# Side-chain requirements for an antibody Fv directed against LpqH

The target was LpqH, a lipoprotein of the Mycobacteriaceae. The binding site lay mainly on its β-strands, where a patch of small, uncharged residues was bordered by acidic and basic side chains.

Target sequence: MLTAKGPVQCTDDASGIRTIKVGPDSEYTAEVTSDENFSVVKMDFGVVDGVPMQVRTSGGTVPAQGRKSGNSYSIVGTAQGTDPSTKSVVKKDFKFEATCP

Starting antibody Fv: VH: DVQLQESGPSLVKPSQTLSLTCSVTGDSSTSDDWSWIRKFPGNRLEYMGYVDSEGDPSYNPSLKSRISITRDTSKNQYYLDLNSVTTEDTATYYCANDGGDYWGQGTLVTVSA VL: DIVLTQSPATLSVTPGNSVSLSCRASQSVDFELHWYQQKSHESPRLLIKYVALLLSGIPSRFRGRGRGTRFRLSINSVETEDFGMYFCQQKDDSSSTFGGGTKLEIK

Modelled complex:
């Protein structure tokens, strides 16, 4: 399981998307809507054990479940990537928890 | 596709160690986590624990004193050892990736004198 | 220790009708609740992760909902291939438990 831990940085853009980065190198990224109708737009976990890992959109749907309580976020789902050395698909469940300052 | 196959004895005597092997073939990933689950007579499922990609296990607390889950990445094999078995350990044993996408066919182990 | 209570224990249904299966947790599990199907002489099959996320290849007549302690699996227009056992599972970083199951059988 991928677990996002470490320093949290949050930025808002003009289109109403909040970007939440977690980790000492900000390697774990969530993009979420910043309004009252919370939804997950994108998840990217960078390179994990040599494999770029992200949540793949299927049919316009981001397969992740999440909630927001104040500035605290909890998102779960399954990240996927292709191992560049073996060409095998890698799937890992994740838990992304962060509190924006 | 990934295929899992459990192997080991079908009959074990009380007080002995139950030892099972999960062999994984196909497009498997060494970065996956692998778990053992058992199904008792009467259709009750029990999650036994897993071993992660680095070889570190996590166990069901009710079994922690007598369970060991290990891996041999070079053979793509995963092992369950359950010590000091009793007739209450009679069950069908499954290996699976921890995400639950892939399951073995299961192997019935009977613990009987 | 989290206990998952599934009800009913047995649900008899005529194909074409819709059903809802219940899973209740003894304490909050947030979204960390998954659903499995197990037919006779087969291994468990994961249907739904994280309450509502259907796995690839699972028919859209299956739908999950809930949060916290109360969860439901719905099957719209039950087909003959749907009969069997259904289990909910809670899984976090340190532990996992299964519910006692609901047997879906032909009426």
């Amino acid at each position: 399981m991928l677990t996002a831990k470490g320093p949290v940085q949050c930025t808002d853009d003009a289109s109403g998307i909040r970007t939440i980065k977690v980790g000492p190198d900000s390697e774990y990224t969530a993009e979420v809507t910043s309004d009252e109708n919370f939804s997950v737009v994108k998840m990217d976990f960078g390179v994990v054990d040599g494999v770029p890992m992200q949540v793949r959109t299927s049919g316009g749907t981001v397969p992740a479940q999440g909630r927001k309580s104040g500035n605290s976020y909890s998102i779960v789902g399954t990240a996927q990537g292709t191992d560049p050395s073996t060409k095998s698909v890698v799937k890992k469940d994740f838990k992304f928890e962060a509190t924006c300052p | 596709d990934v295929q899992l196959q459990e192997s080991g004895p079908s009959l074990v005597k009380p007080s002995q160690t139950l030892s099972l092997t999960c062999s994984v073939t196909g497009d498997s990933s060494t970065s996956d986590d692998w778990s053992w689950i058992r199904k008792f007579p009467g259709n009750r499922l029990e999650y036994m624990g897993y071993v992660d990609s680095e070889g570190d296990p996590s166990y069901n607390p009710s079994l922690k004193s007598r369970i060991s889950i290990t891996r041999d990445t070079s053979k793509n094999q995963y092992y369950l050892d359950l010590n000091s078995v009793t007739t209450e350990d009679t069950a069908t044993y499954y290996c699976a990736n921890d995400g639950g996408d892939y399951w073995g066919q299961g192997t019935l182990v009977t613990v009987s004198a | 220790d989290i206990v998952l209570t599934q009800s009913p224990a047995t649900l008899s249904v005529t194909p074409g009708n819709s059903v809802s299966l219940s899973c209740r947790a003894s304490q909050s599990v947030d979204f960390e609740l998954h659903w499995y199907q197990q037919k006779s002489h087969e291994s468990p099959r994961l249907l739904i992760k994280y309450v509502a996320l259907l796995l690839s290849g699972i028919p859209s007549r299956f739908r999950g909902r809930g949060r916290g302690t109360r969860f439901r699996l719905s099957i719209n227009s039950v087909e003959t291939e749907d009969f069997g056992m259904y289990f909910c599972q809670q899984k976090d970083d340190s532990s996992s438990t299964f519910g006692g199951g609901t047997k879906l059988e032909i009426k």

All structures and effects on binding were computed, and none was measured. Binder residues carry the prefix H: (heavy chain) or L: (light chain), while unprefixed residues belong to the target. Numbering is sequential along each chain and follows no antibody scheme. Each step mutated the best design so far, termed the baseline.

## Step 1. H:Ser31

Against the starting design, H:p.Ser31Tyr likely tied on predicted binding. In CDR-H1, serine formed a backbone hydrogen bond with target Lys92. Tyrosine kept this bond, lay against Val51, Asp83 and Val90, and hydrogen-bonded to Asp83. The extra contacts brought no evident benefit, and the baseline was unchanged.

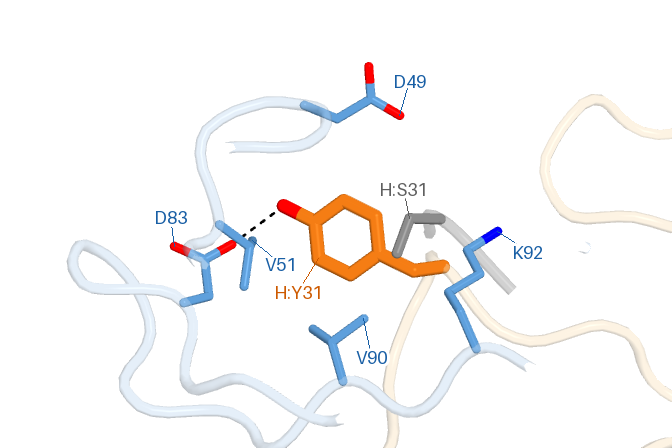
H:p.Ser31Tyr, with the old side chain in gray, the new one in orange, and target Asp49, Val51, Asp83, Val90 and Lys92 in blue. Only one of the repeated predictions is pictured each time, with dashes for its possible hydrogen bonds; some don't hold up in repeat predictions, and the text doesn't count them.

## Step 2. L:Asp30

When L:p.Asp30Tyr was introduced, binding was predicted to weaken greatly. The CDR-L1 aspartate had formed a salt bridge with target Arg67, whereas the variant could not be placed reliably. Lost negative charge, added aromatic bulk or both may have been responsible. Aspartate was retained.

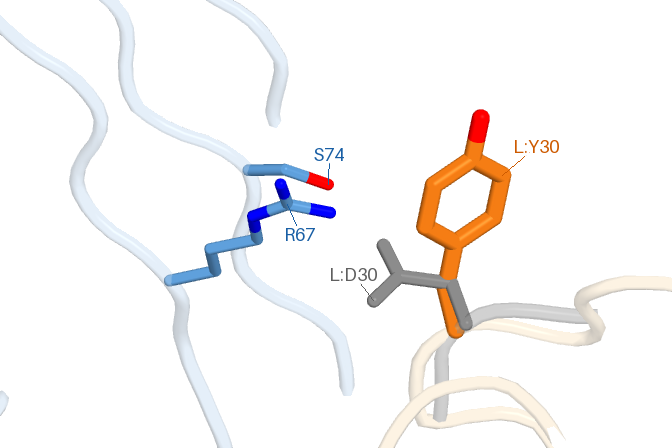
L:p.Asp30Tyr beside target Arg67 and Ser74.

## Step 3. H:Asp27

Introduced into this binder, H:p.Asp27Thr was a setback for modelled binding and was discarded. This CDR-H1 aspartate only grazed target Ser88, and the variant's position was uncertain, so the contacts did not explain the loss.

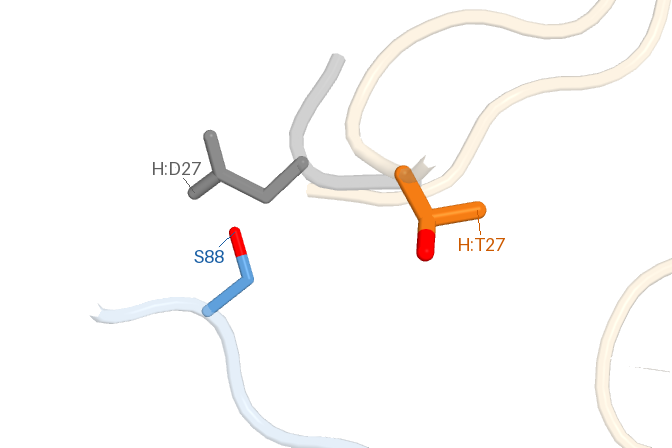
H:p.Asp27Thr near target Ser88, with the variant superimposed on the earlier pose.

## Step 4. L:Tyr50

The affinity of the L:p.Tyr50Asn variant was estimated to be far lower than that of the baseline. The CDR-L2 tyrosine had rested against target Gln65, Val76, Gly77 and Asp93, with a backbone hydrogen bond to Gln65. No dependable complex emerged for asparagine, which was probably too small and polar to cover this patch. Tyrosine stayed.

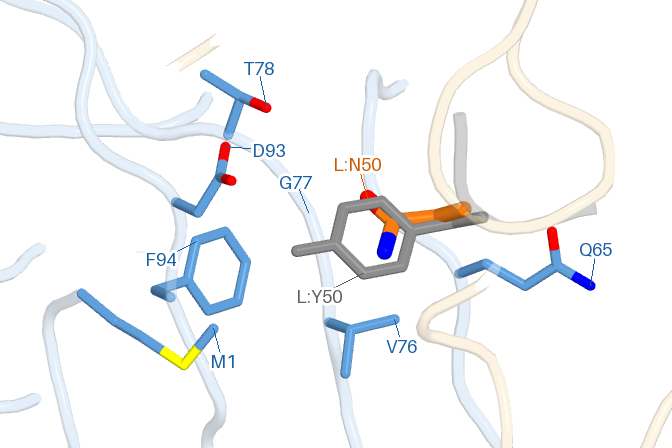
L:p.Tyr50Asn among target Gln65, Val76, Gly77 and Asp93.

## Step 5. H:Asp33

Against the baseline, H:p.Asp33Thr likely lost on predicted binding and was not kept. The CDR-H1 aspartate made only marginal contact with target Met1, and the variant had no well-defined placement. Its charge may have suited the lysine-bearing site, although the contacts at this step did not establish that.

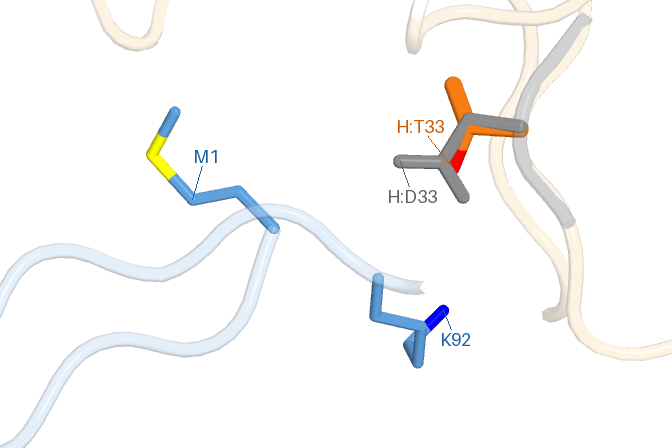
H:p.Asp33Thr overlaid on the earlier pose, with target Met1 and Lys92.

## Step 6. L:Tyr50

With L:p.Tyr50Phe in the binder, binding was predicted to improve. Phenylalanine preserved the packing against target Val76, Gly77 and Asp93 but gave up the contacts with Gln65. Elsewhere, H:Asp101 gained a salt bridge to Lys91. The ring thus appeared to be the useful part of tyrosine, plausibly because glycine leaves a flat stretch of strand exposed. This variant became the baseline.

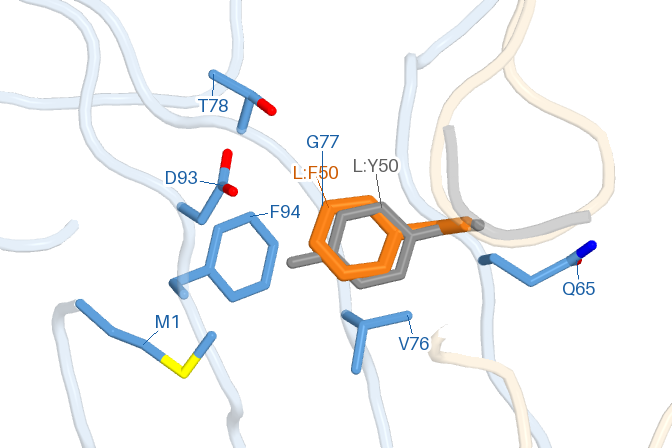
L:p.Tyr50Phe with target Gln65, Val76, Gly77 and Asp93.

## Step 7. L:Phe31 and L:Phe50

Together, L:p.Phe31Pro and L:p.Phe50Thr were a large setback for computed binding. L:Phe31, in CDR-L1, had covered target Gln65, Gly66, Arg67 and Val76, adjoining the patch under L:Phe50. The variant could not be positioned with confidence. Removing both rings probably stripped away much of the packing, and neither mutation was kept.

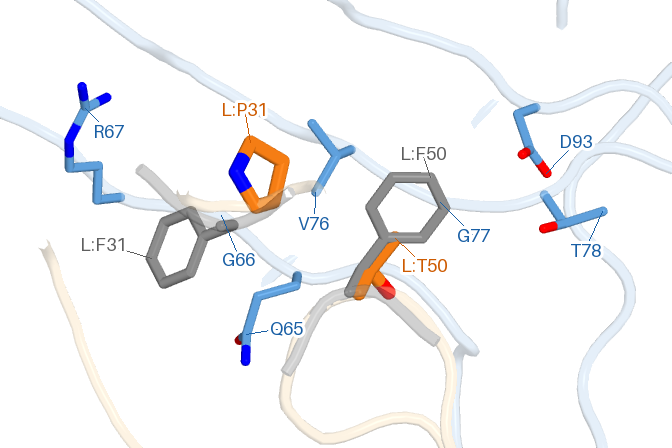
L:p.Phe31Pro and L:p.Phe50Thr laid onto the earlier pose, with target Gln65, Arg67, Val76 and Gly77.

## Step 8. L:Asp30

The affinity of the L:p.Asp30Glu variant was estimated to be close to that of the baseline, which was retained. Glutamate lost the salt bridge to target Arg67 and made no persistent contact of its own. The bridge itself therefore seemed dispensable, and the earlier tyrosine result more likely reflected bulk or the loss of general charge complementarity.

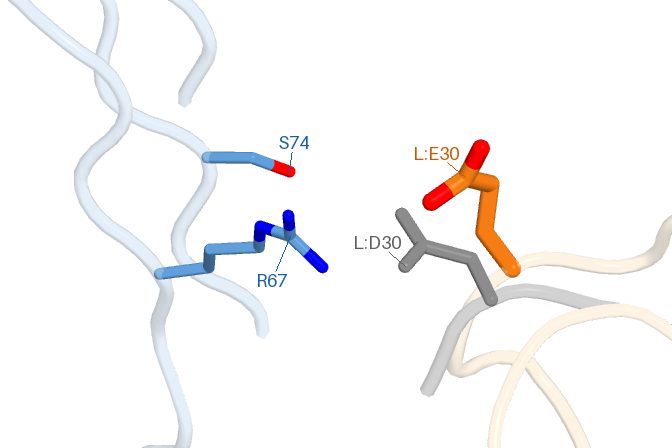
L:p.Asp30Glu near target Arg67 and Ser74.

## Step 9. L:Val51

Against the baseline, L:p.Val51Gln likely tied on modelled binding. The CDR-L2 valine had only brushed target Gln65, whereas glutamine hydrogen-bonded to it. Meanwhile, the framework residue L:Arg67 lost its packing against target Arg67. The gain and loss may have cancelled, and valine remained.

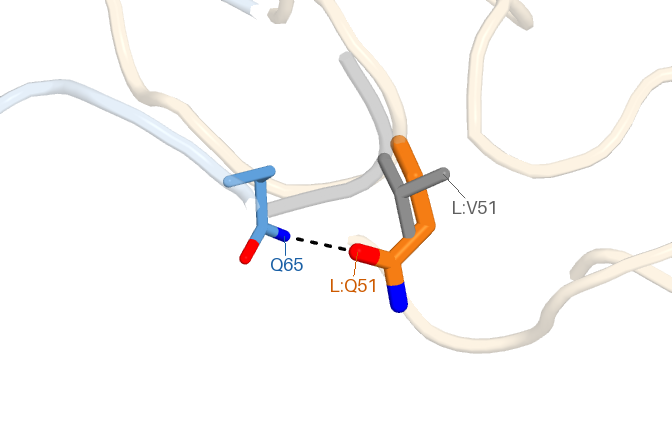
L:p.Val51Gln beside target Gln65.

## Step 10. L:Phe50 and L:Asp93

When L:p.Phe50Leu and L:p.Asp93Asn were introduced, binding was predicted to weaken sharply, and the pair was dropped. No reliable complex was obtained. L:Asp93, in CDR-L3, had scarcely reached target Met1, while L:Phe50 covered Val76 and Gly77. Branched leucine may have been a poor substitute for a flat ring, but the lost charge could also have contributed.

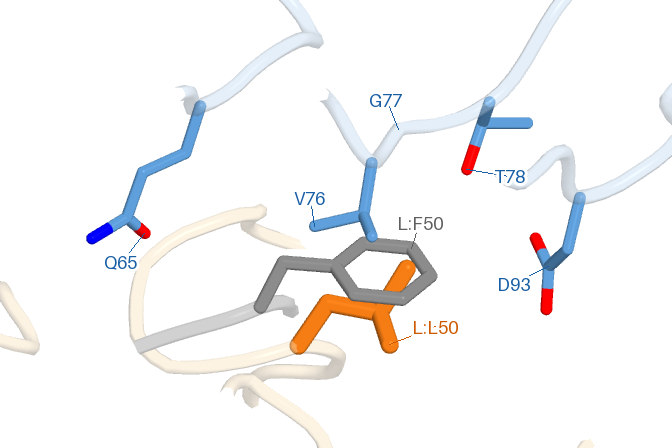
L:p.Phe50Leu with target Gln65, Val76, Gly77, Thr78 and Asp93.

## Step 11. L:Phe50 and L:Val51

In combination, L:p.Phe50Ala and L:p.Val51Leu were a major setback for predicted binding and were rejected. The variant's binding geometry was unresolved. A methyl group could hardly replace the ring over target Val76, Gly77 and Asp93, although that effect was not separated from the effect of the larger leucine near Gln65.

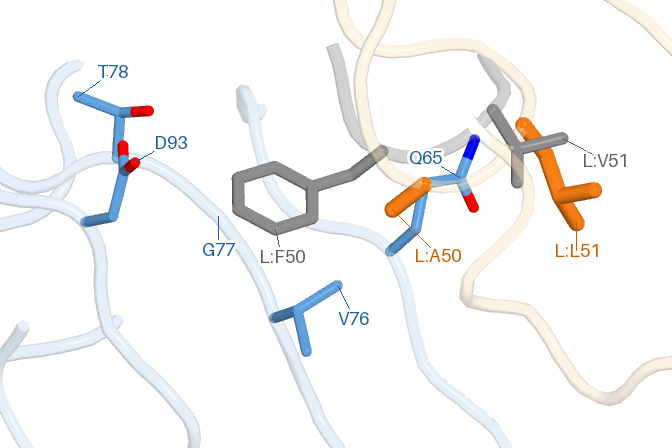
L:p.Phe50Ala and L:p.Val51Leu near target Gln65, Val76, Gly77 and Asp93.

## Step 12. L:Val51 and L:Leu53

The variant carrying L:p.Val51Leu and L:p.Leu53Phe had an estimated affinity far below that of the baseline. L:Leu53 had fitted against target Pro63, Ala64 and Gln65, with L:Val51 at the edge of Gln65. Enlarging both may have crowded CDR-L2, but there was no trustworthy structure to confirm this. Neither mutation was carried forward.

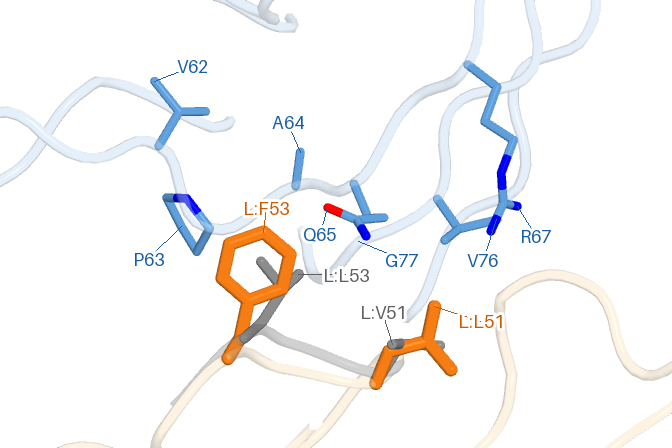
L:p.Val51Leu and L:p.Leu53Phe with target Pro63, Ala64 and Gln65.

## Step 13. H:Asp27 and L:Phe50

Against the baseline, H:p.Asp27Lys with L:p.Phe50His likely lost heavily on predicted binding. The first reversed a charge in slight contact with target Ser88, and the second substituted a smaller, polar ring for the one covering Val76 and Gly77. The variant could not be placed securely. Both positions had already proved sensitive, so either could have been responsible, and both were left unchanged.

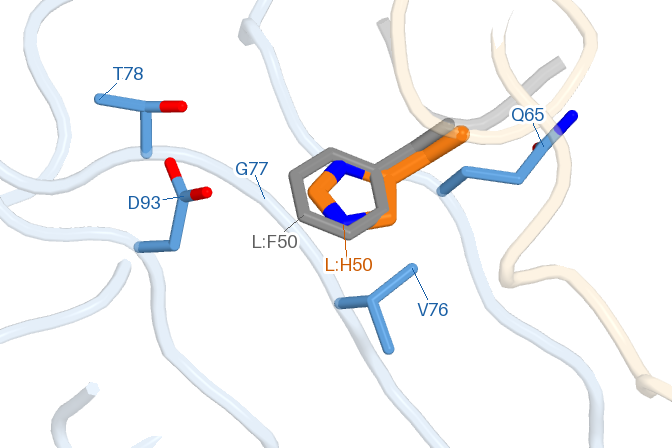
L:p.Phe50His among target Gln65, Val76, Gly77 and Asp93.

## Step 14. H:Asp101 and L:Phe31

On introducing H:p.Asp101Asn and L:p.Phe31Pro, binding was predicted to weaken. In CDR-H3, neutral asparagine reduced the salt bridge with target Lys91 to a glancing contact. Proline still met Val76 but no longer covered Gln65, Gly66 or Arg67. New packing between H:Ser29 and Val90 apparently did not compensate, and the pair was discarded.

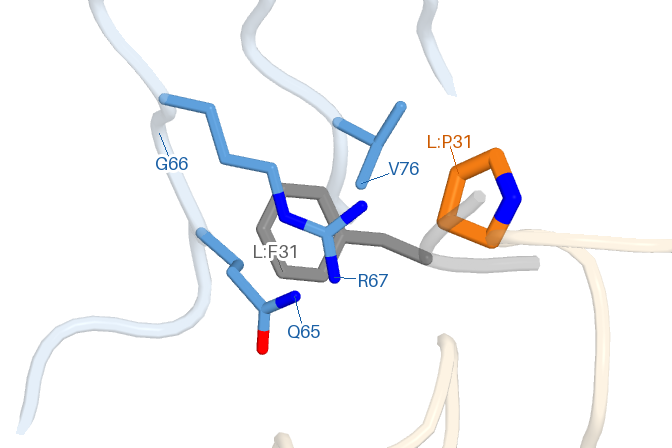
L:p.Phe31Pro with target Gln65, Gly66, Arg67 and Val76.

## Step 15. L:Asp30 and L:Asp93

Introduced together, L:p.Asp30Ile and L:p.Asp93Gln were a severe setback for modelled binding and were not adopted. They removed the carboxylate paired with target Arg67 and another on the fringe of Met1, leaving no convincing bound arrangement. The result fitted a preference for an acid at L:30 without isolating it.

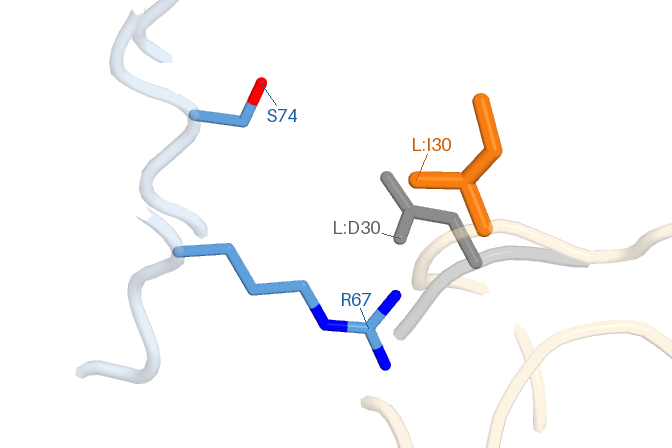
L:p.Asp30Ile beside target Arg67 and Ser74.

## Step 16. H:Ser31 and L:Phe31

The affinity of the variant combining H:p.Ser31Tyr and L:p.Phe31Met was estimated to be higher than that of the baseline. Tyrosine again added packing against target Val51, Asp83 and Val90 and a hydrogen bond to Asp83. Flexible methionine kept the phenylalanine's contacts and also reached Ser74, while the salt bridge from H:Asp101 to Lys91 was lost.

Tyrosine alone had been neutral on an earlier baseline, and methionine was not tested alone, so the gain could be assigned only to the pair. Both were carried forward.

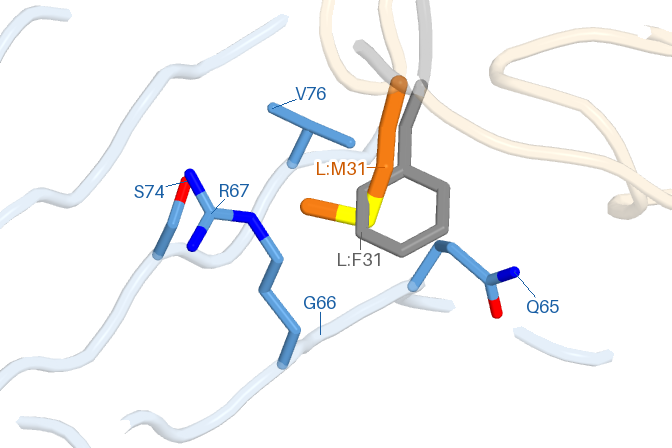
L:p.Phe31Met with target Gln65, Gly66, Arg67, Ser74 and Val76.

## Step 17. L:Phe50 and L:Leu53

Against the new baseline, L:p.Phe50Tyr with L:p.Leu53Asn likely lost on computed binding. Tyrosine regained contact with target Gln65 and hydrogen-bonded to Asp93. Asparagine bonded to Gln65 but lost leucine's contact with Ala64, and L:Lys49 gained a hydrogen bond to Thr78. These bonds may not have repaid the cost of removing polar groups from water. The baseline stood.

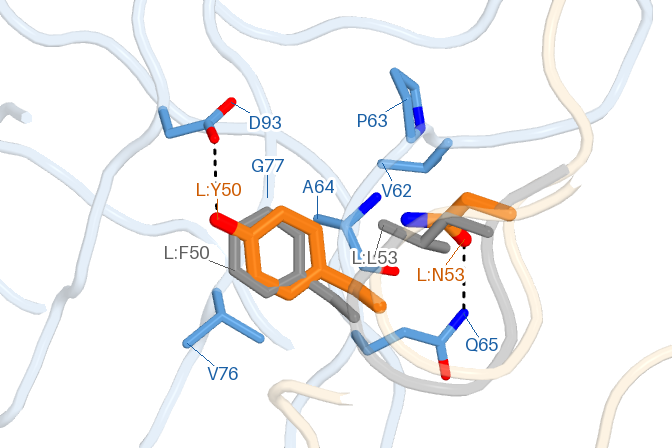
L:p.Phe50Tyr and L:p.Leu53Asn near target Pro63, Ala64, Gln65, Val76 and Asp93.

## Step 18. H:Gly99

When H:p.Gly99Val was introduced, binding was predicted to improve. The CDR-H3 glycine had made only faint contact with target Asp93, whereas valine nestled against Thr78, Lys91 and Lys92, probably filling space beside their nonpolar portions. In addition, H:Ser28 gained a backbone hydrogen bond with Ser88, H:Asp101 recovered its salt bridge to Lys91, and L:Phe50 reached Gln65. The mutation was kept.

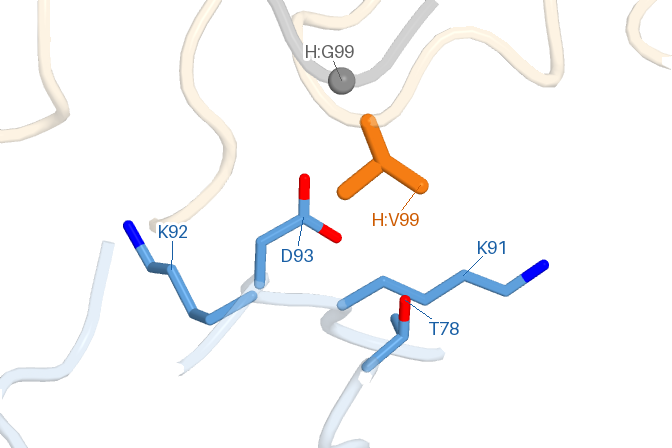
H:p.Gly99Val with target Thr78, Lys91, Lys92 and Asp93.

## The resulting design

The best design overall had the sequence: VH: DVQLQESGPSLVKPSQTLSLTCSVTGDSSTYDDWSWIRKFPGNRLEYMGYVDSEGDPSYNPSLKSRISITRDTSKNQYYLDLNSVTTEDTATYYCANDVGDYWGQGTLVTVSA VL: DIVLTQSPATLSVTPGNSVSLSCRASQSVDMELHWYQQKSHESPRLLIKFVALLLSGIPSRFRGRGRGTRFRLSINSVETEDFGMYFCQQKDDSSSTFGGGTKLEIK

It combined H:p.Ser31Tyr, H:p.Gly99Val, L:p.Phe31Met and L:p.Tyr50Phe. Its predicted binding was far better than that of the starting design, although the interface was modelled with only moderate confidence.

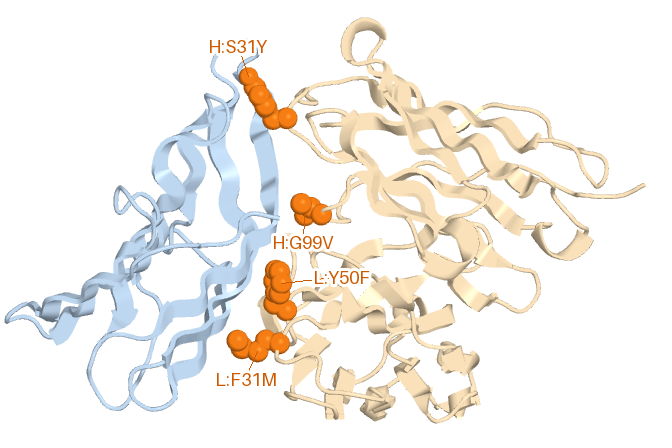
The final complex, with the target in pale blue, the binder in pale orange, and side chains that differ from the start as orange spheres.

## What LpqH required of a binder

The predictions favored largely nonpolar coverage of the strands. Phenylalanine at L:50 lay over target Val76 and Gly77, flanked by methionine at L:31 and leucine at L:53, while valine at H:99 extended the packing to Thr78, Lys91 and Lys92. Tyrosine at H:31 covered Val51 and Val90, but showed a benefit only together with L:Met31.

Complementary charges surrounded this core. In the final model, L:Asp30 paired with target Arg67, L:Glu32 with Lys95, L:Lys49 with Asp93, H:Asp33 with Lys92 and H:Asp101 with Lys91. Single mutations supported keeping an acid at L:30 and aspartate at H:27 and H:33, whereas the other charges were not tested individually.

The predictions disfavored removing those acids or placing a small or polar residue at L:50. Variants with proline at L:31, leucine at L:50 or L:51, or a replacement for L:Leu53 or L:Asp93 also fared poorly, though each carried a second mutation. Added hydrogen bonds were no guarantee of improvement, and the favored designs kept the aromatic ring at L:50 while extending the packing around it.